The site on this HPt domain-containing protein from Oceanidesulfovibrio marinus posed a mixed chemical problem. Its helices presented leucine, valine and phenylalanine side chains right beside acidic ones, so a binder had to cover a greasy surface without leaving the neighbouring carboxylates stripped of water and unpaired. All structures and binding effects described here were computed, and none was measured.

The target sequence was: MGCMQEVPGNGTSESVSVEIASAIGKDVLLERFGGDETTMKDVVSLFIDVVGEERKTIAEQIASRSDKDGCAKRVHNLASSVSPFGLSTLSRRCIHIESALLRGDWEQAQDGFEEIDFHLGKLIGALLDIGTD

The starting nanobody (VHH) was: QVQLQESGGGLVQAGGSLRLSCAASRSFLSPNSMNWYRQPPGMQRELVATIASDGSTEYADSVKGRFTISRDRARNTVYLQMNSLKPEDTGVYYCNAFFSFPDFGLERDYWGQGTQVTVSS

Predicted complex (target, then binder):
Amino acid sequence: MGCMQEVPGNGTSESVSVEIASAIGKDVLLERFGGDETTMKDVVSLFIDVVGEERKTIAEQIASRSDKDGCAKRVHNLASSVSPFGLSTLSRRCIHIESALLRGDWEQAQDGFEEIDFHLGKLIGALLDIGTD
Amino acid sequence: QVQLQESGGGLVQAGGSLRLSCAASRSFLSPNSMNWYRQPPGMQRELVATIASDGSTEYADSVKGRFTISRDRARNTVYLQMNSLKPEDTGVYYCNAFFSFPDFGLERDYWGQGTQVTVSS
Repeated sequence: MGCMQEVPGNGTSESVSVEIASAIGKDVLLERFGGDETTMKDVVSLFIDVVGEERKTIAEQIASRSDKDGCAKRVHNLASSVSPFGLSTLSRRCIHIESALLRGDWEQAQDGFEEIDFHLGKLIGALLDIGTD
Repeated sequence: QVQLQESGGGLVQAGGSLRLSCAASRSFLSPNSMNWYRQPPGMQRELVATIASDGSTEYADSVKGRFTISRDRARNTVYLQMNSLKPEDTGVYYCNAFFSFPDFGLERDYWGQGTQVTVSS
């Protein structure tokens, strides 16, 4: 009976996937917006557009090792965008990537971002189903 | 994705009128502001008119009293009525929607493709 309680703040890739699945059900999201479906849909649509472009820009900046401080700011903004959805593990991983960028550790930033980018793609895919209802 | 499509541009004689329309591809029109910009030949794009979410409007000095911005929420459409047109009003007119949700760290401008307005003397 030991494995159900051990998901800490720096969880595994599977724990982030579970966090996403539980946080973005339509009823759960609507509750976060106090039942305001119009605002929820607007925010979800904007999130898809903004985060969809930002993840590409961050990937390009890391691959070219360009604009370290600008890249760190973009990753910081990602953390702020996912946190209000209750995605605390994903947000914390973004903060770790930001820290790596500020230290100039591009290799650690690249490794970390490849992992969260996979999760961002899944998140956007799930939100697309909600935003188009 | 929000897509904006301008229409109503064309060739008109000085002193004439045109009405530009900007239709949104999605049903929501809850941006913080809707704006019209123009880009005269060889110049930078400039703000012409703004309508805020509360319905308040603002205009560039060069168009005050001649241009009117309005919104039809039922049709998801913003208009620019342009009267007493001058050759100086010639340019490509762009519709813009600005969204901001600071609690989510999200903001974005959406732009249309533009519509040409040519005012002949």

Residues are numbered sequentially along each chain, not by an antibody scheme. In the starting model, the binder's CDR3 laid F99, F101, F104, L106, R108 and Y110 across the helices, mostly around target L46, while S30 in CDR1 hydrogen-bonded to target D42. Each candidate was made from, and compared with, the best design so far, called the baseline.

L106Y, in CDR3, was predicted to be strongly deleterious. The leucine had nestled against target L46, F47 and V50, whereas the tyrosine variant could not be placed reliably. With no new contacts to inspect, one could only suspect that a long, rigid phenol fitted this nonpolar spot poorly.

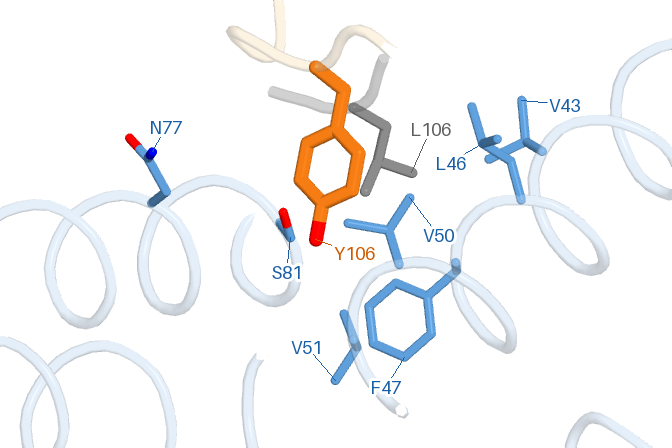
L106Y laid onto the earlier pose, with the old side chain gray, the new one orange, and target residues including L46, F47 and V50 blue. In every panel, a dashed line is a polar contact in that particular model; the text counts only contacts that most of the models share.

F28K, in CDR1, was predicted to be beneficial and became the baseline. The phenylalanine had only grazed target D42, and the lysine likewise just brushed T38 and D42. The clearer changes lay elsewhere: binder R26 now rested against target K41 and formed a salt bridge with D42, while binder R108 lost a hydrogen bond to the backbone of target D49. Swapping a little-used aromatic for a positive charge may have helped CDR1 settle beside the acidic helix.

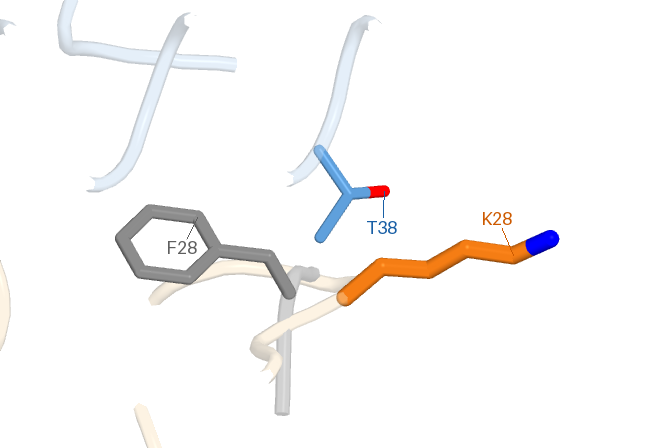
F28K near target T38, with the old binder laid onto the new pose.

For F101V, in CDR3, the prediction was deleterious. The ring had spanned target D42, V43 and L46, but valine reached only V43. CDR1 changed too: L29 gained contact with target D42, but R26 lost its new interactions and S30 its backbone hydrogen bond to D42. The phenylalanine seemed both to cover the helix and to support the neighbouring loop.

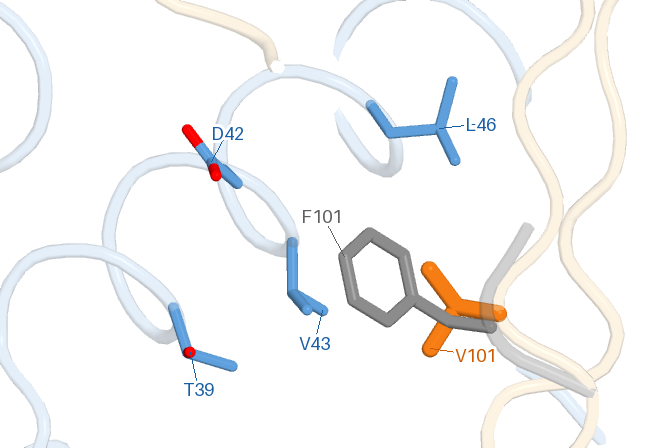
F101V beside target T39, D42, V43 and L46.

The candidate carrying L106F was predicted to be strongly deleterious. As with tyrosine, leucine's fit against target L46, F47 and V50 gave way to a model with no trustworthy binding mode. The hydroxyl alone therefore could not explain the earlier result, and the size or flatness of the ring was the likelier problem.

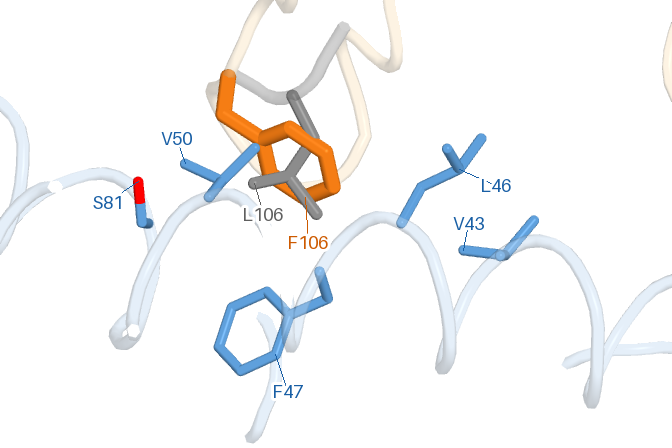
L106F with target V43, L46, F47, V50 and S81.

E107Y, in CDR3, came out as deleterious in the prediction. Glutamate and tyrosine both merely skimmed target L46 and V50, so the contacts did not explain the difference.

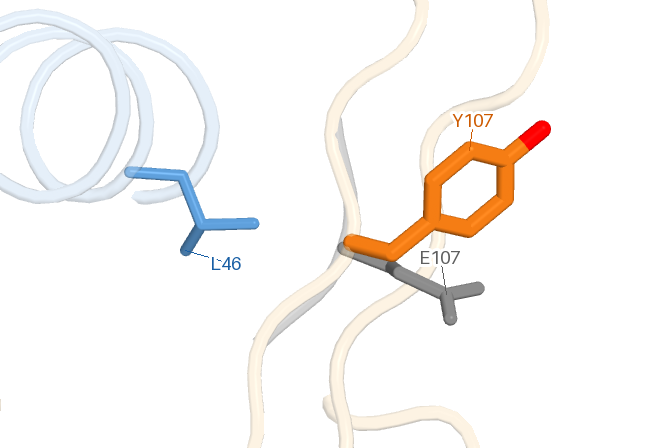
E107Y near target L46.

In CDR1, S30V was predicted to be strongly deleterious. The serine's backbone hydrogen bond to target D42 disappeared, and valine made no lasting contact. Binder L29 came against D42, but R26 lost its hold on target K41 and D42, and binder F99 also lost contact with D42. A branched side chain may have disturbed the loop conformation that presented the backbone.

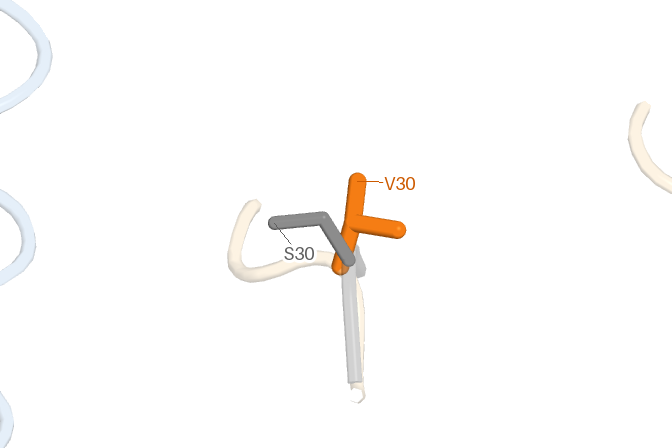
S30V, with the old binder laid onto the new pose and no target residue close enough to draw.

S30K also had a strongly deleterious predicted effect. Despite its charge, the lysine found no steady partner, and the same backbone bond and the same R26 and F99 contacts were lost. Two such different replacements behaving alike suggested that this position needed serine's small size or its conformational preferences.

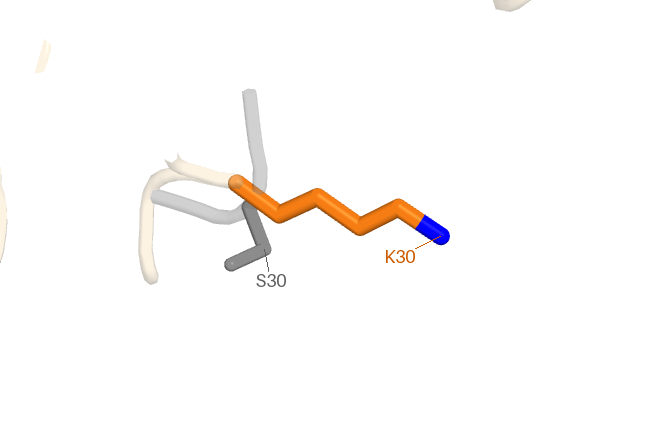
S30K, with the old binder laid onto the new pose and no target residue within drawing range.

F104Y, in CDR3, was predicted to be neutral, and the baseline kept its phenylalanine. Either ring lay against target F33, V43, P84 and F85, with the backbone hydrogen-bonded to target S81. The added hydroxyl was apparently accommodated without contributing anything.

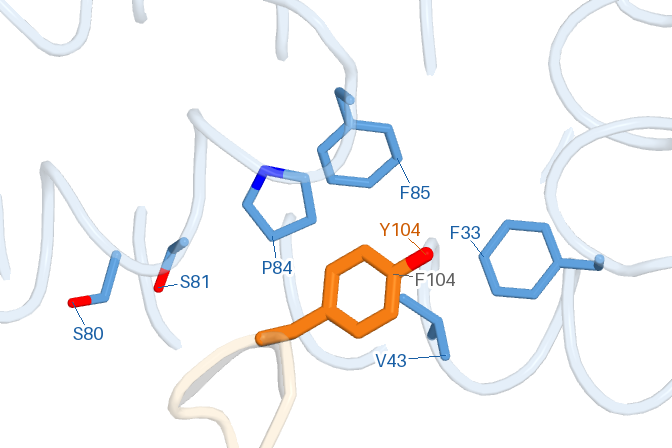
F104Y among target F33, V43, S81, P84 and F85.

At the same position, F104W was predicted to be deleterious. The indole touched the same hydrophobic residues, but the backbone hydrogen bond to target S81 passed to binder G105. In CDR1, R26 lost its contacts with target K41 and D42, and S30 its bond to D42. The larger ring probably fitted only by shifting the binder at the expense of that loop.

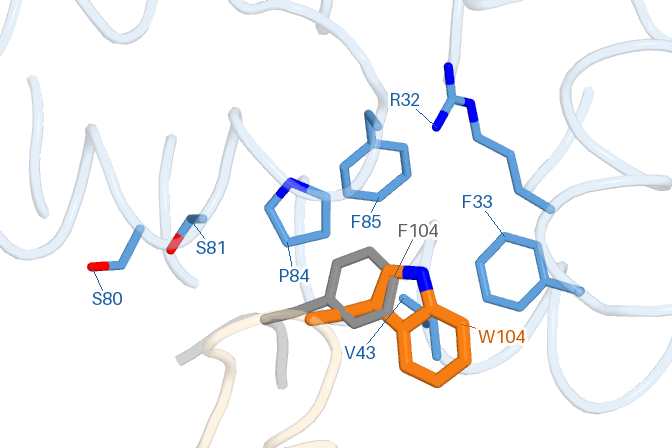
F104W among target R32, F33, V43, S81, P84 and F85.

G105A, in CDR3, was predicted to be beneficial and joined F28K in the baseline. Glycine had scarcely reached target S81, whereas alanine packed against N77 and S80, with no contacts lost elsewhere. The methyl group plausibly filled a small gap, and because alanine allows fewer backbone conformations than glycine, it may also have steadied the loop.

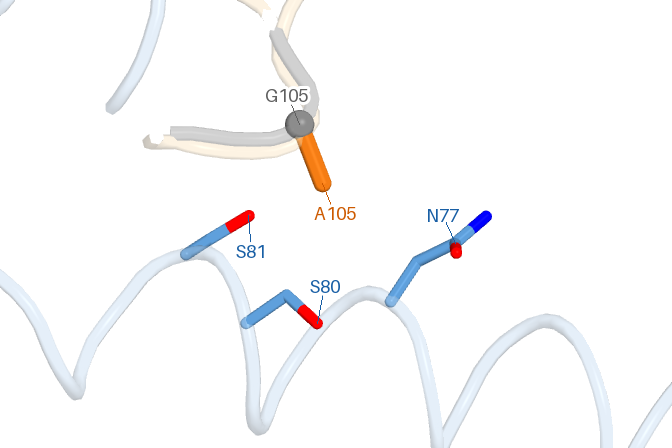
G105A beside target N77, S80 and S81.

The prediction for F99M, in CDR3, was deleterious. Methionine retained the ring's contacts with target D42 and L46, while binder R108 came off L46 and regained its hydrogen bond to the backbone of target D49. A flexible chain may have offered a poorer packing surface than a flat ring, even with the same partners.

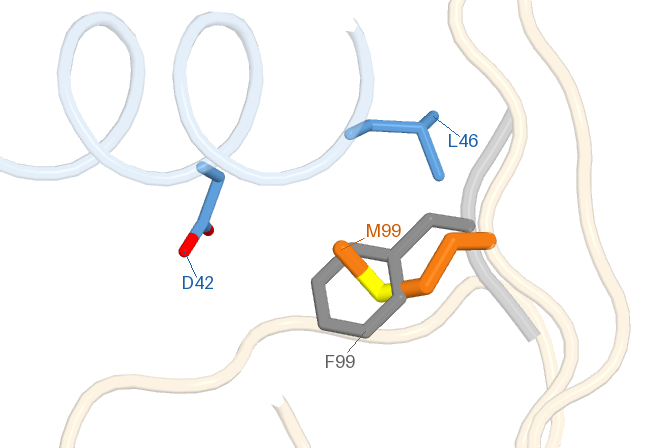
F99M against target D42 and L46.

Next door, F98V was predicted to be deleterious. Neither residue touched the target consistently, so the contacts gave no explanation, although a role in supporting CDR3 from within the nanobody was possible.

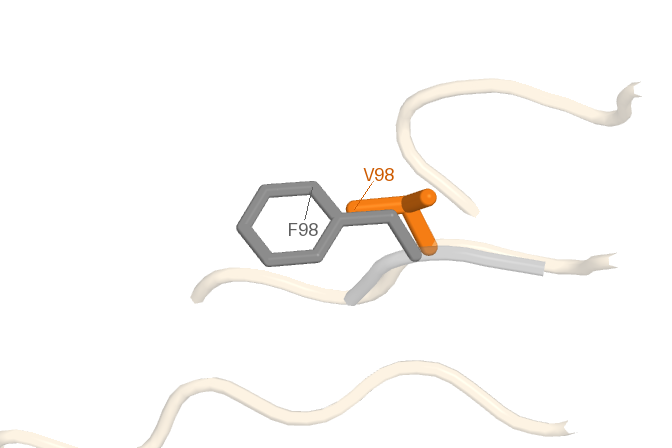
F98V, with no target residue close enough to draw.

F99V was predicted to be strongly deleterious. Valine still met target L46 but no longer reached D42, and binder S30 lost its backbone bond to D42 as well. Together with the milder methionine result, this suggested that reach mattered at position 99 and that the ring added something beyond length.

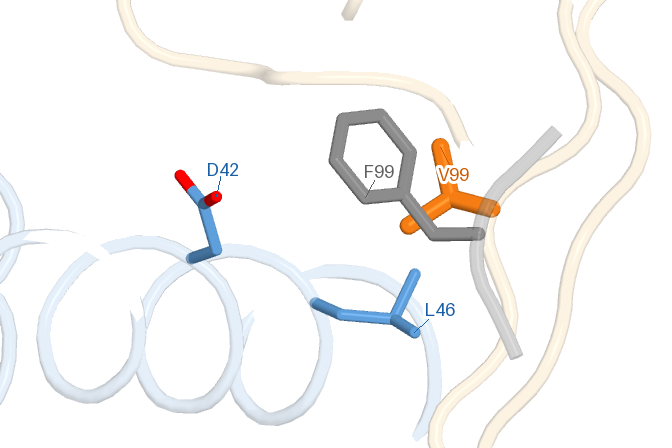
F99V against target D42 and L46.

F101V, made this time on the baseline containing A105, was strongly deleterious in the prediction. Again valine kept target V43 and gave up D42 and L46. Binder S30 and F99 both lost their interactions with target D42. New contacts from binder L29 to D42, and from the A105 backbone to target S81, evidently did not make up for the missing ring.

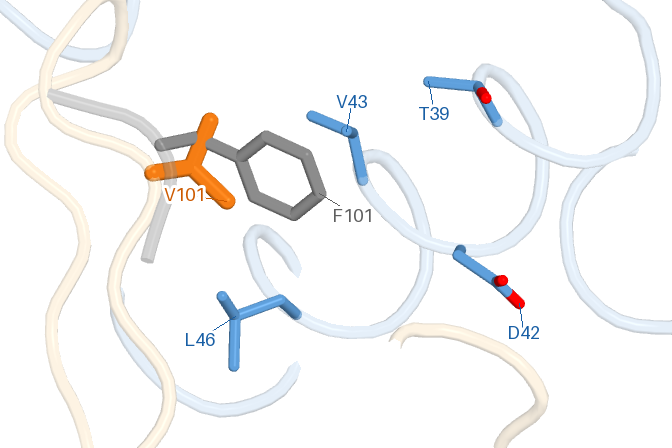
F101V with target T39, D42, V43 and L46.

Further along CDR3, R108I was predicted to be strongly deleterious. Arginine had done two jobs, lying along target L46, D49 and V50 and ending in a salt bridge with E53. The isoleucine variant had no dependable placement on the target. Presumably a short hydrophobic side chain could not replace that combination of length and charge, though this edit did not separate the two.

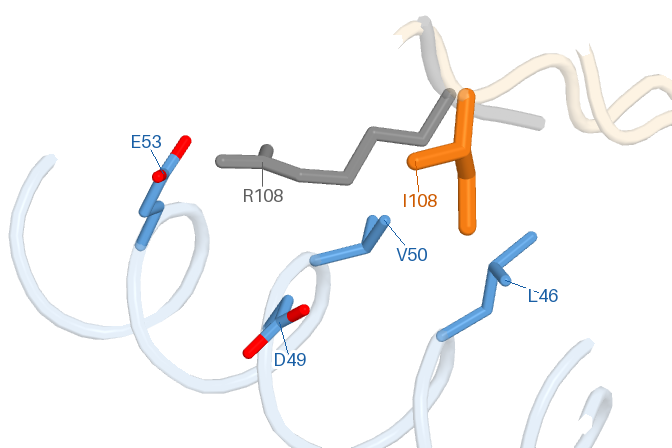
R108I laid onto the earlier pose, with target L46, D49, V50 and E53.

For Y110K, also in CDR3, the predicted effect was strongly deleterious. Tyrosine had covered target L46 while hydrogen-bonding to D49, and lysine made only a salt bridge with D49. Binder L29 gained contact with target D42 and L46, but binder S30 and F99 let go of D42, and R108 of L46. An added charge pair seemed a poor exchange for the ring's packing.

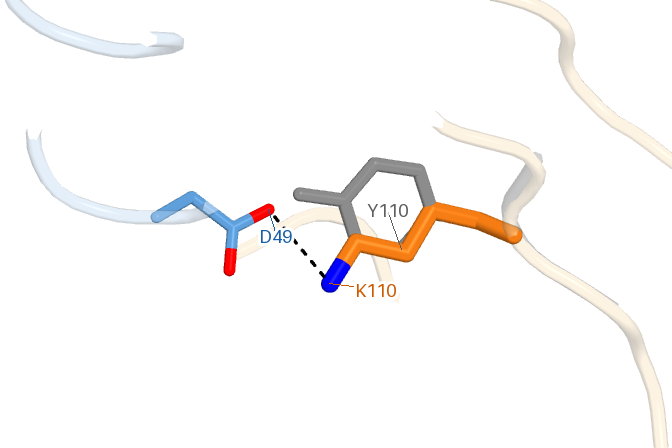
Y110K near target D49, with the old binder laid onto the new pose.

Y110I was likewise predicted to be strongly deleterious. Isoleucine kept neither the packing on target L46 nor the bond to D49, and found no stable alternative. Since neither charge nor hydrophobicity alone had sufficed, tyrosine probably suited this position by offering a ring and a polar tip together.

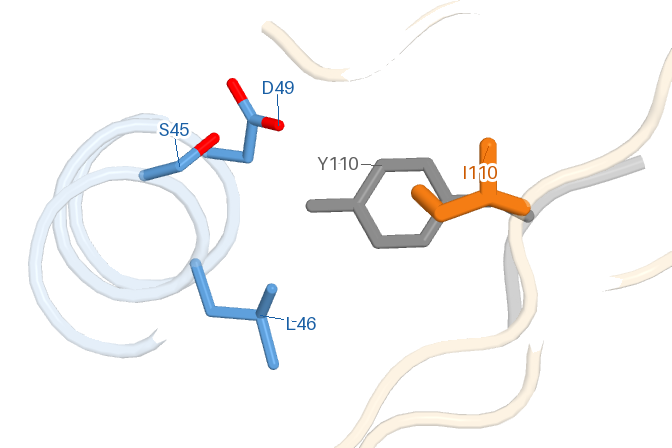
Y110I beside target S45, L46 and D49.

The best design overall was F28K/G105A. It was predicted to be far better than the starting nanobody, and its interface was modelled with moderate confidence.

Its sequence was: QVQLQESGGGLVQAGGSLRLSCAASRSKLSPNSMNWYRQPPGMQRELVATIASDGSTEYADSVKGRFTISRDRARNTVYLQMNSLKPEDTGVYYCNAFFSFPDFALERDYWGQGTQVTVSS

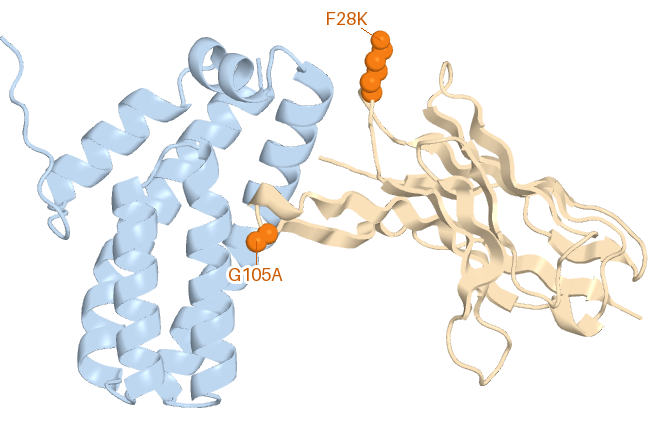
The whole final complex, with the target pale blue, the binder pale orange, and the side chains changed by F28K/G105A as orange spheres.

What the predictions favored against this target was a CDR3 closely shaped to the hydrophobic surface. That meant phenylalanines at binder positions 99 and 101 over target D42 and L46, phenylalanine or tyrosine at 104 against target F33, V43, P84 and F85, alanine at 105 beside target N77 and S80, and leucine at 106 against target L46, F47 and V50. At the acidic edge they favored side chains that both packed and made a polar bond, with binder R108 reaching target E53 and binder Y110 reaching target D49. In CDR1 they preferred lysine to phenylalanine at 28, and serine at 30 with its backbone bonded to target D42.

The edits to avoid, by the same predictions, were aromatics at binder position 106, tryptophan at 104, larger residues at 30, and anything that removed the rings at 99, 101 and 110 or the long, charged side chain at 108. Binder F98 and E107 were also better retained than replaced in the edits tried, although they made little or no contact with the target.